Researcher: Which surface of the target does this nanobody cover? The target is an HPt domain-containing protein from an unclassified Achromobacter.

Target sequence: MDADEDSSAGSRDRRTRANVFPKAILVAMRQATDASCGVISRALITHDPEAIWRELHALCGGLLSLGSVELAELCKGLQHVLREEGIEVFAGLWPALRAELMETLDALPAAQDDDVSS

Starting binder: QVQLQESGGGLVQPGGSLTLSCAASGYTDSIKVMGWFRQAPGKENEGVAAIFSADGDTTYADSVKGRFTISRDNAKDTVYLRMNSLKPEDTAIYYCASADDEYAGYEGFEYWGQGTQVTVSS

This is the structural model for those sequences.
Amino acid sequence: MDADEDSSAGSRDRRTRANVFPKAILVAMRQATDASCGVISRALITHDPEAIWRELHALCGGLLSLGSVELAELCKGLQHVLREEGIEVFAGLWPALRAELMETLDALPAAQDDDVSS
Amino acid sequence: QVQLQESGGGLVQPGGSLTLSCAASGYTDSIKVMGWFRQAPGKENEGVAAIFSADGDTTYADSVKGRFTISRDNAKDTVYLRMNSLKPEDTAIYYCASADDEYAGYEGFEYWGQGTQVTVSS
């Protein structure tokens, strides 16, 4: 009995072109990202590439869960620079890369606060 | 604008101790992090220790952990580096530096002292 029709039309109706996130999730992710950037900056001061790598890997894993293509490309780029170009090149680029990361994160669309069931 | 003045360098035998001081003047309210860096002959400048204004948190290079202590006076105008159990590889010019951005890596330290020589030799 092949009566069940898994039609792509059904899944098409529920897809949206923009990810919209609860404000609480974006606030939590913003705080976690800020903390990780602090850890990376501290490790840059003391020239500790292993600490930078550990923190960057954890940070990027969390950010990838948000499903943003821009964040995924930034994470891939950050990890690539550290691994393939080394800590000195990473350190020189870090202020700009950190700013772009935060800007991209802050640009993610948020659900309205007044949409909380009141 | 910030001016930084180091003192306390000198010659010491292996296993000995020194304390470096860094006095900050000028627009010191803008300082978010103060740190100590060092440059050994023929080597790149490296960060040794830093202390953060907001929470007083500290960070240390692995090579000095357990031996060096960074601290700050209550007025936050003077930062110290107490160096114990000194080794010949600690021989370097030590620089005090400050940054107005708590996320600065070593490229973001804008203000630097003149440096003070520490020599560890038997």

Modeller: A mostly helical face, including target D34, S41, R42, I45, A91 and R98, met mainly by the binder's CDR2 and CDR3 loops. Numbering is sequential along each chain, not an antibody scheme. All structures and outcomes here are computed predictions, plausible but unmeasured.

Researcher: Binder F109, in CDR3, rests against target I45. Which is predicted to bind more strongly, F109→Y or the starting design?

Modeller: The starting design, which stays as the current lead. The variant has no reliable placement; perhaps a hydroxyl suits this nonpolar contact poorly.

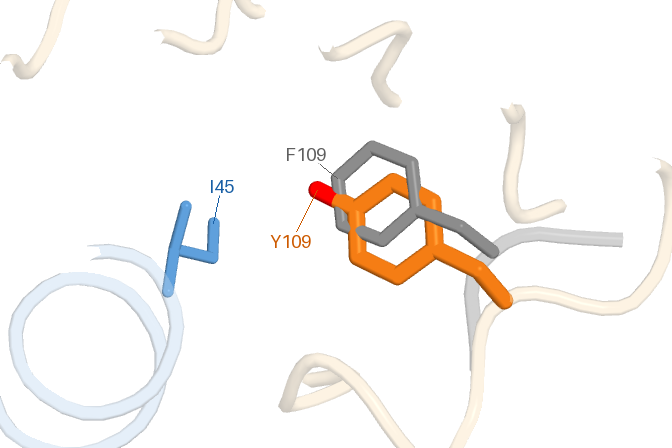
F109→Y beside target I45, with the old side chain gray, the new one orange and the target blue. Each close-up shows one of several predicted models, with close polar atoms joined by dashes; the text counts only contacts that most of the models share.

Researcher: Binder A50, in CDR2, also meets target I45. In which direction does A50→V push binding?

Modeller: Downward, in the prediction, so alanine stays. No dependable pose emerges, but branched valine may need more room than there is.

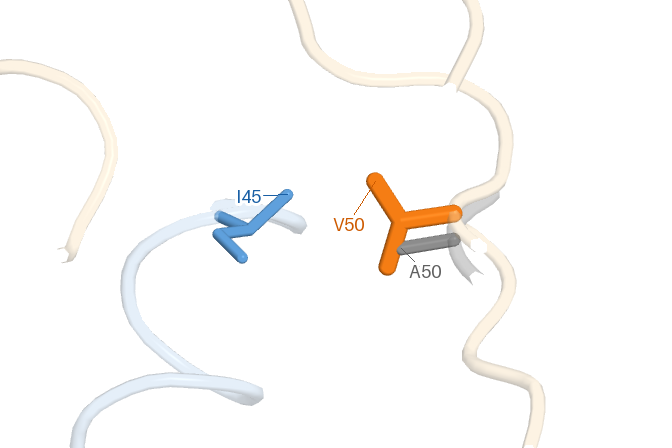
A50→V beside target I45.

Researcher: Binder T59, in CDR2, lies against target R42. What does T59→D do to the interaction?

Modeller: It loosens the modelled interaction and is dropped. An acid beside arginine sounds attractive, but the pose is uncertain and the contacts don't explain the loss.

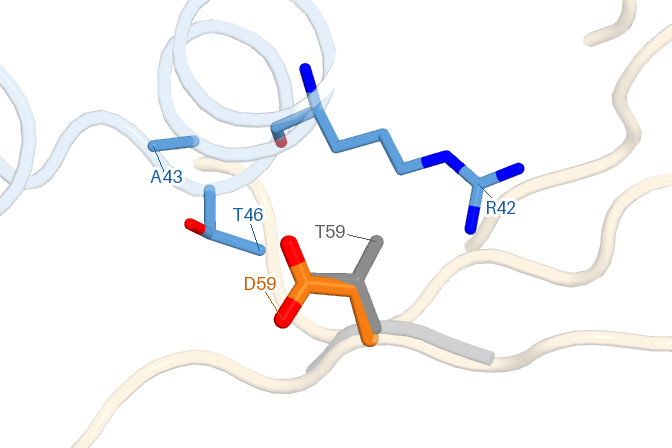
T59→D with target R42, A43 and T46.

Researcher: Binder Y106, in CDR3, grazes target L44, I45 and E88. Does Y106→F improve or worsen binding?

Modeller: It improves predicted binding and joins the current lead. F106 settles against target L44 and A91, probably because a ring without the hydroxyl better suits those nonpolar side chains.

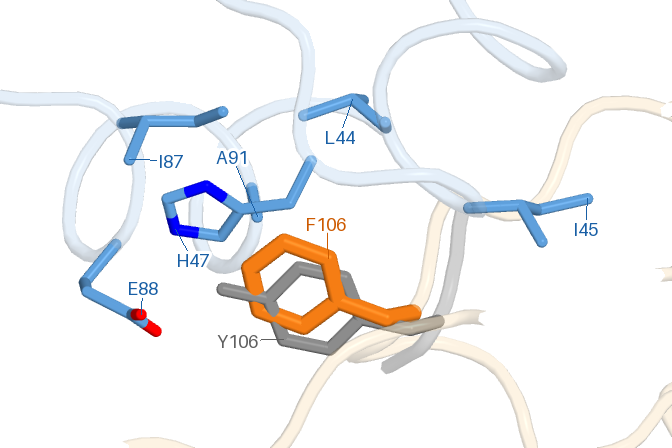
Y106→F with target L44, I45, E88 and A91.

Researcher: Binder Y103, in CDR3, hydrogen-bonds to target D34, contacts C37, G38 and R98, and has a backbone hydrogen bond with S41. Binder G105 skims target S41, L44 and W94, while binder F109 meets target I45. Should Y103→M/G105→N/F109→Y leave binding intact or change it?

Modeller: Expect a large change for the worse, so none is kept. The variant cannot be placed with confidence. F109→Y was unfavorable alone, but each replacement's share here is unknown.

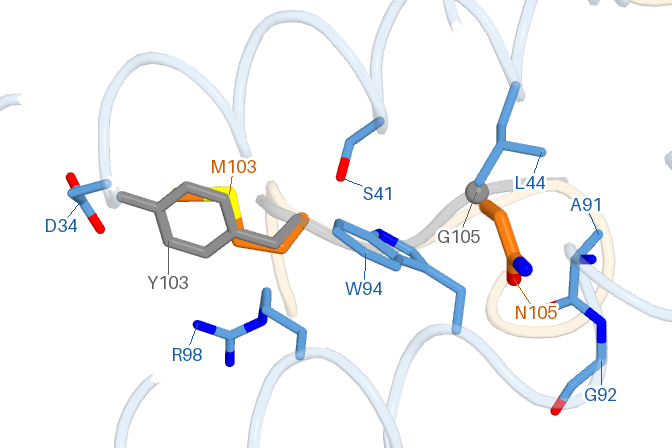
Y103→M/G105→N laid onto the earlier design's pose, with target D34, S41, L44, W94 and R98.

Researcher: Which way does affinity move with Y103→D, replacing the ring that spans target D34 and R98?

Modeller: Predicted affinity falls, and tyrosine stays. There is no trustworthy pose; aspartate probably gives up the ring's packing and may repel target D34.

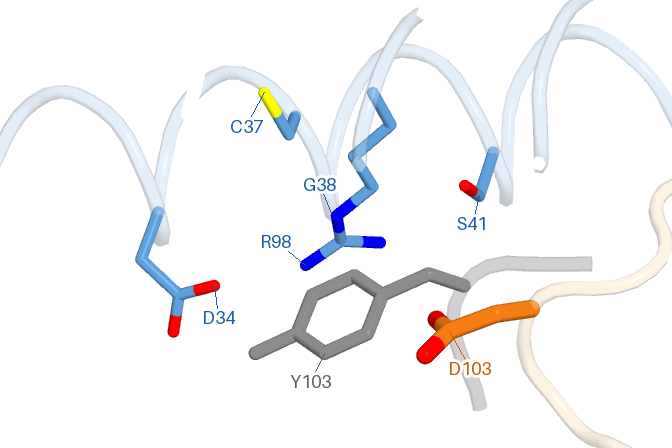
Y103→D with target D34, C37, G38, S41 and R98.

Researcher: Binder A50 touches target I45, binder Y103 the patch around target G38, and binder F106 target L44 and A91. How does A50→K/Y103→W/F106→E rank against the current lead?

Modeller: The current lead is predicted to bind more strongly and stays. The variant's placement is unresolved. Charges at nonpolar contacts or the larger ring could be responsible; this round cannot separate them.

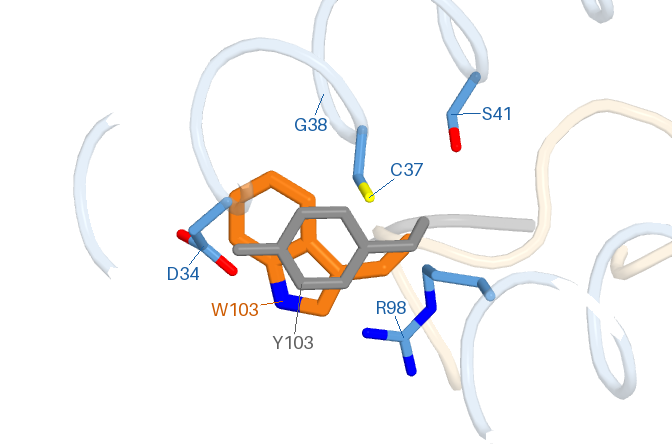
Y103→W laid onto the earlier design's pose, with target D34, C37, G38, S41 and R98.

Researcher: Binder D101, in CDR3, began with a salt bridge to target R98 and now only brushes it. Where does D101→Y push binding?

Modeller: Sharply downward in the model, so aspartate stays. No clear pose results. The negative charge may matter even at a distance, or tyrosine may disturb the loop.

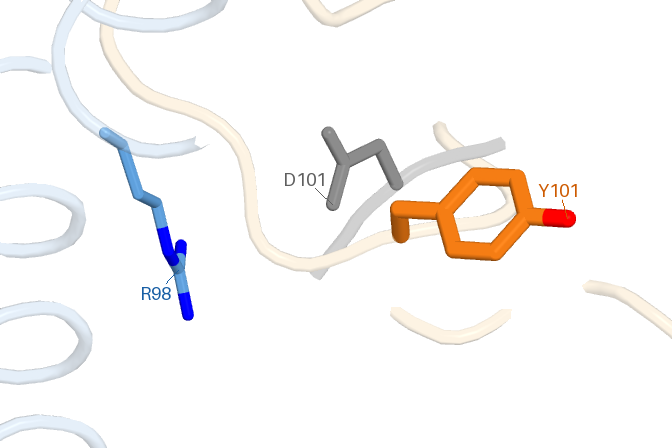
D101→Y beside target R98.

Researcher: Binder E107, in CDR3, sits against target A91 and G92. What does E107→K do to the interaction?

Modeller: It tightens the predicted interaction and is carried forward. K107 contacts target A91 and forms a salt bridge with target E88, suggesting that positive charge suits this acidic neighbor better.

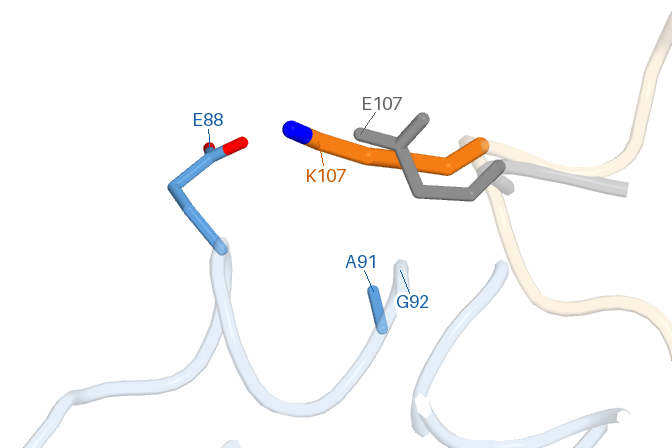
E107→K with target E88, A91 and G92.

Researcher: In CDR3, binder E102 grazes target S41, binder Y103 covers the patch around target G38, and binder F109 meets target I45. Does E102→Y/Y103→I/F109→Y improve or worsen binding?

Modeller: It greatly worsens predicted binding and is discarded. The binder adopts a different pose, with Y102 near target H80 and V81, I103 on target L97, and Y109 hydrogen-bonded to target E73. The original fit seems to be lost, though no single replacement can be blamed.

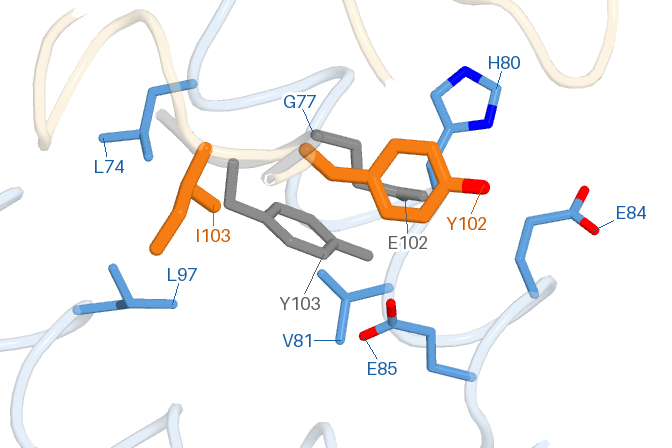
E102→Y/Y103→I, with the old binder laid onto the new pose, near target G77, H80, V81 and L97.

Researcher: Besides its packing, binder Y103 hydrogen-bonds to target D34 and has backbone bonds with target S41 and W94. Should Y103→F leave binding intact?

Modeller: Yes, predicted binding is about the same, and the current lead keeps tyrosine. F103 loses the bond to target D34 but retains the backbone bonds and packing against target C37, G38 and R98. The ring apparently matters more than its hydroxyl.

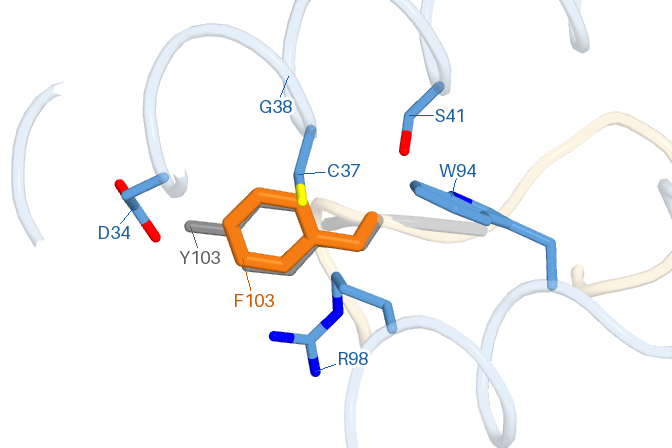
Y103→F with target D34, C37, G38, S41, W94 and R98.

Researcher: Binder S53, in CDR2, has no consistent target contact. Which way does affinity move with S53→M?

Modeller: Computed affinity stays put, and serine remains. Methionine finds no lasting contact either, which probably explains the indifference.

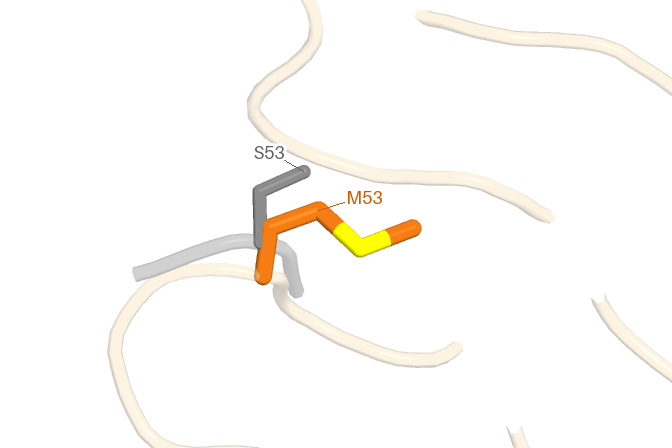
S53→M, with no target residue close enough to draw.

Researcher: How does Y103→Q, replacing the ring against target D34, C37, G38 and R98, rank against the current lead?

Modeller: The current lead is modelled as stronger and stands. Q103 has backbone bonds with target S41 and R98 and still lies against R98, while binder F52 gains contact with target I45. That apparently cannot offset the lost contacts with target D34, C37, G38 and W94.

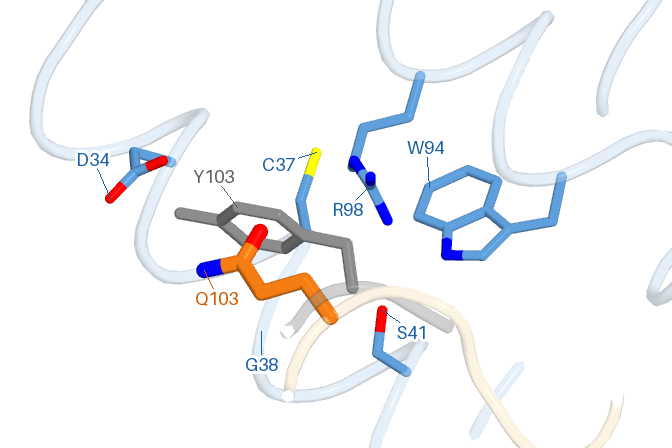
Y103→Q with target D34, C37, G38, S41, W94 and R98.

Researcher: Binder F106 now contacts target L44, H47, I87, E88 and A91. In which direction does F106→P push binding?

Modeller: Upward, by prediction, and proline enters the current lead. It rests on target L44 and I45, while binder K107 loses its salt bridge to target E88. The contacts alone don't explain the gain; proline may favor a useful loop shape.

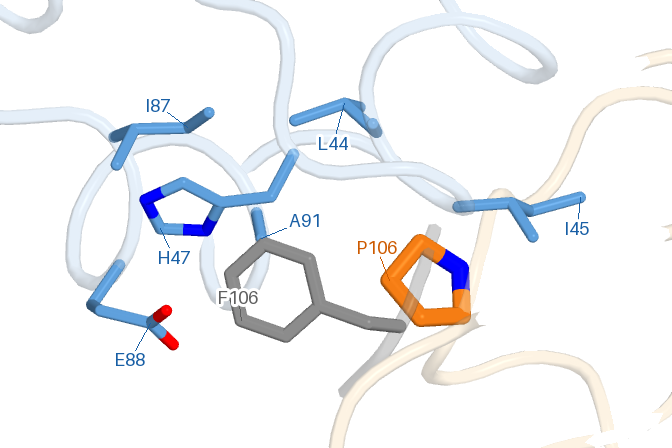
F106→P with target L44, I45, H47, I87, E88 and A91.

Researcher: Binder A54 in CDR2 and D100 in CDR3 lack stable target contacts, while P106 touches target L44 and I45. What does A54→G/D100→E/P106→N do to the interaction?

Modeller: It tightens the computed interaction, and all three are kept. G54 and E100 remain without steady contacts, and N106 lies against target L44. Backbone bonding with target S41 shifts from binder Y103 to binder E102 and G105. The loop may sit better, but the credit belongs to the combination.

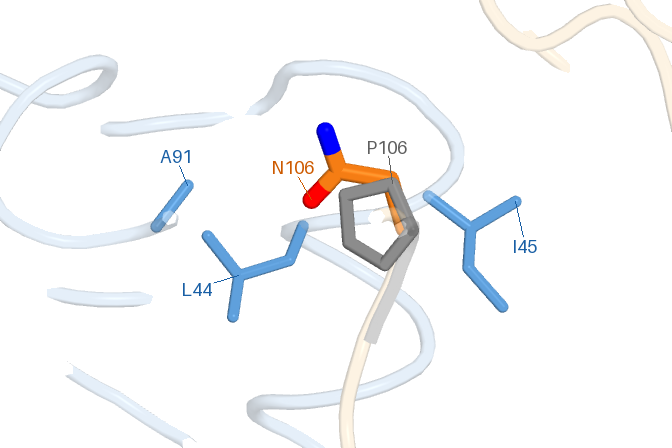
P106→N with target L44, I45 and A91.

Researcher: Binder E102 now has that backbone bond with target S41. Does E102→Q improve or worsen binding?

Modeller: Neither; the prediction is neutral, so glutamate stays. Q102 keeps the bond, which presumably doesn't need a charged side chain.

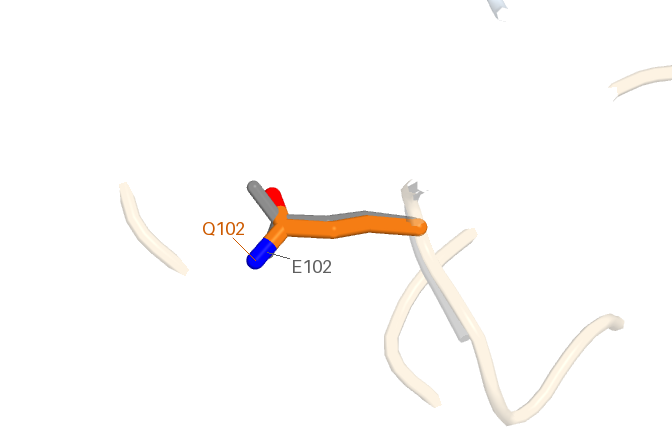
E102→Q, with no target residue close enough to draw.

Researcher: Binder Y103 still covers target D34, C37, G38 and R98, with a backbone bond to target W94. Should Y103→T leave binding intact or change it?

Modeller: Expect it to become far weaker, so tyrosine stays. T103 has backbone bonds with target S41 and W94, but its packing shrinks to target R98. Binder E102 and G105 lose their bonds to target S41, although binder K107 regains its bridge to target E88. Threonine is probably too small to stand in for the ring.

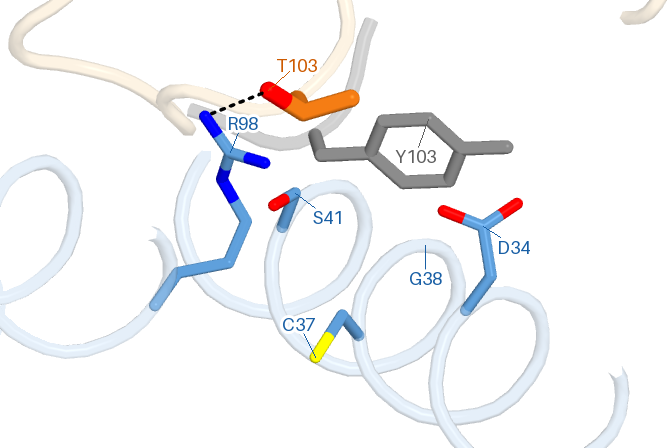
Y103→T with target D34, C37, G38, S41 and R98.

Researcher: Binder M34, in CDR1, has no regular target contact. Binder A104, in CDR3, skims target S41, W94 and P95, and binder K107 touches target A91. Which way does affinity move with M34→V/A104→P/K107→E?

Modeller: Steeply downward in the prediction, and none is kept. V34 stays out of steady contact, P104 gains a backbone bond with target S41, and E107 only brushes target G92. Binder A61 gains contact with target T46 and binder Y103 bonds to the backbone of target D34, but binder E102 and G105 lose their bonds to target S41. Undoing the earlier charge swap plausibly contributes, though it isn't isolated here.

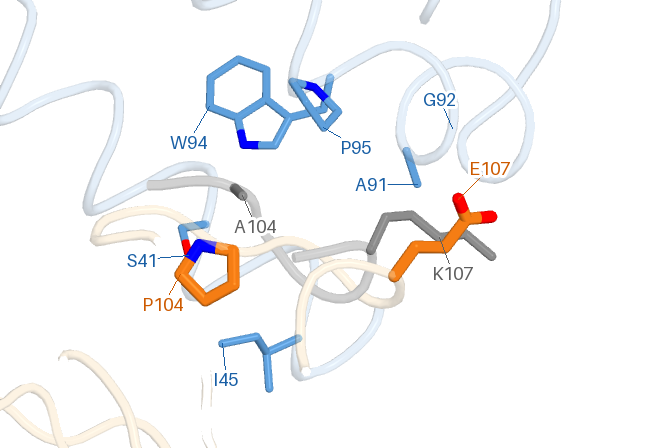
A104→P/K107→E with target S41, A91, G92, W94 and P95.

Researcher: Binder D57, in CDR2, forms a salt bridge with target R42, which binder T59 also touches, and binder F109 meets target I45. Which binds more strongly, D57→N/T59→P/F109→L or the current lead?

Modeller: The current lead, by a wide predicted margin. N57 touches target R42 without the bridge, P59 meets target R42 and T46, and L109 has no steady contact. Binder D55 now bridges to target R42, binder F52 reaches target I45, and backbone bonding with target S41 reverts from binder E102 and G105 to Y103. These substitutes seem insufficient, but the three replacements cannot be judged separately.

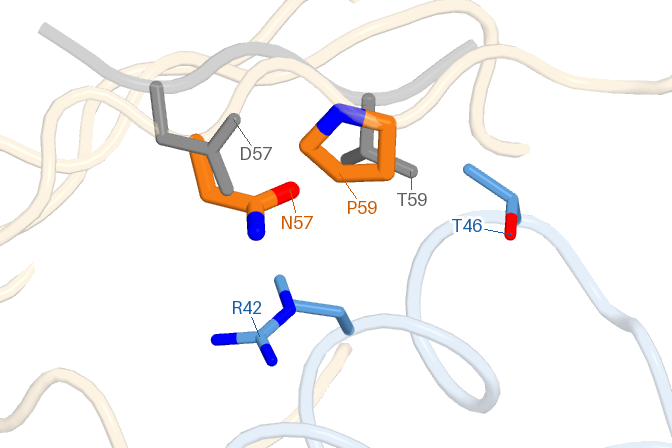
D57→N/T59→P with target R42 and T46.

Researcher: Which design is best overall?

Modeller: The one carrying A54→G/D100→E/Y106→N/E107→K relative to the start. It is predicted to bind far better than the starting design, with a confidently modelled interface.

Final binder: QVQLQESGGGLVQPGGSLTLSCAASGYTDSIKVMGWFRQAPGKENEGVAAIFSGDGDTTYADSVKGRFTISRDNAKDTVYLRMNSLKPEDTAIYYCASAEDEYAGNKGFEYWGQGTQVTVSS

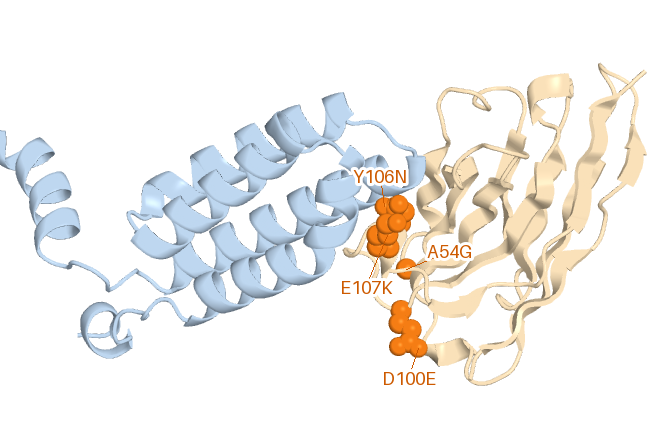
The final complex, with the target pale blue, the binder pale orange and side chains that differ from the start as orange spheres.

Researcher: What does this target want from a binder?

Modeller: The predictions favor tyrosine or phenylalanine at binder 103, lying across target C37, G38 and R98, in a loop that makes backbone bonds with target S41 and W94. Against target I45, they favor small alanine at binder 50 and phenylalanine at binder 109. Around target R42, the best design retains binder F52, acidic D57 and T59.

At binder 106, beside target L44, a large ring appears unnecessary: proline outranks phenylalanine, and asparagine does well in combination. At binder 107, near target E88, lysine is favored over glutamate, even though its salt bridge comes and goes.

The predictions argue against aspartate, glutamine or threonine at binder 103, valine at 50, aspartate at 59, and tyrosine at 109 or 101. That last position barely reaches the target, so a faint contact is no assurance that a residue is free to change.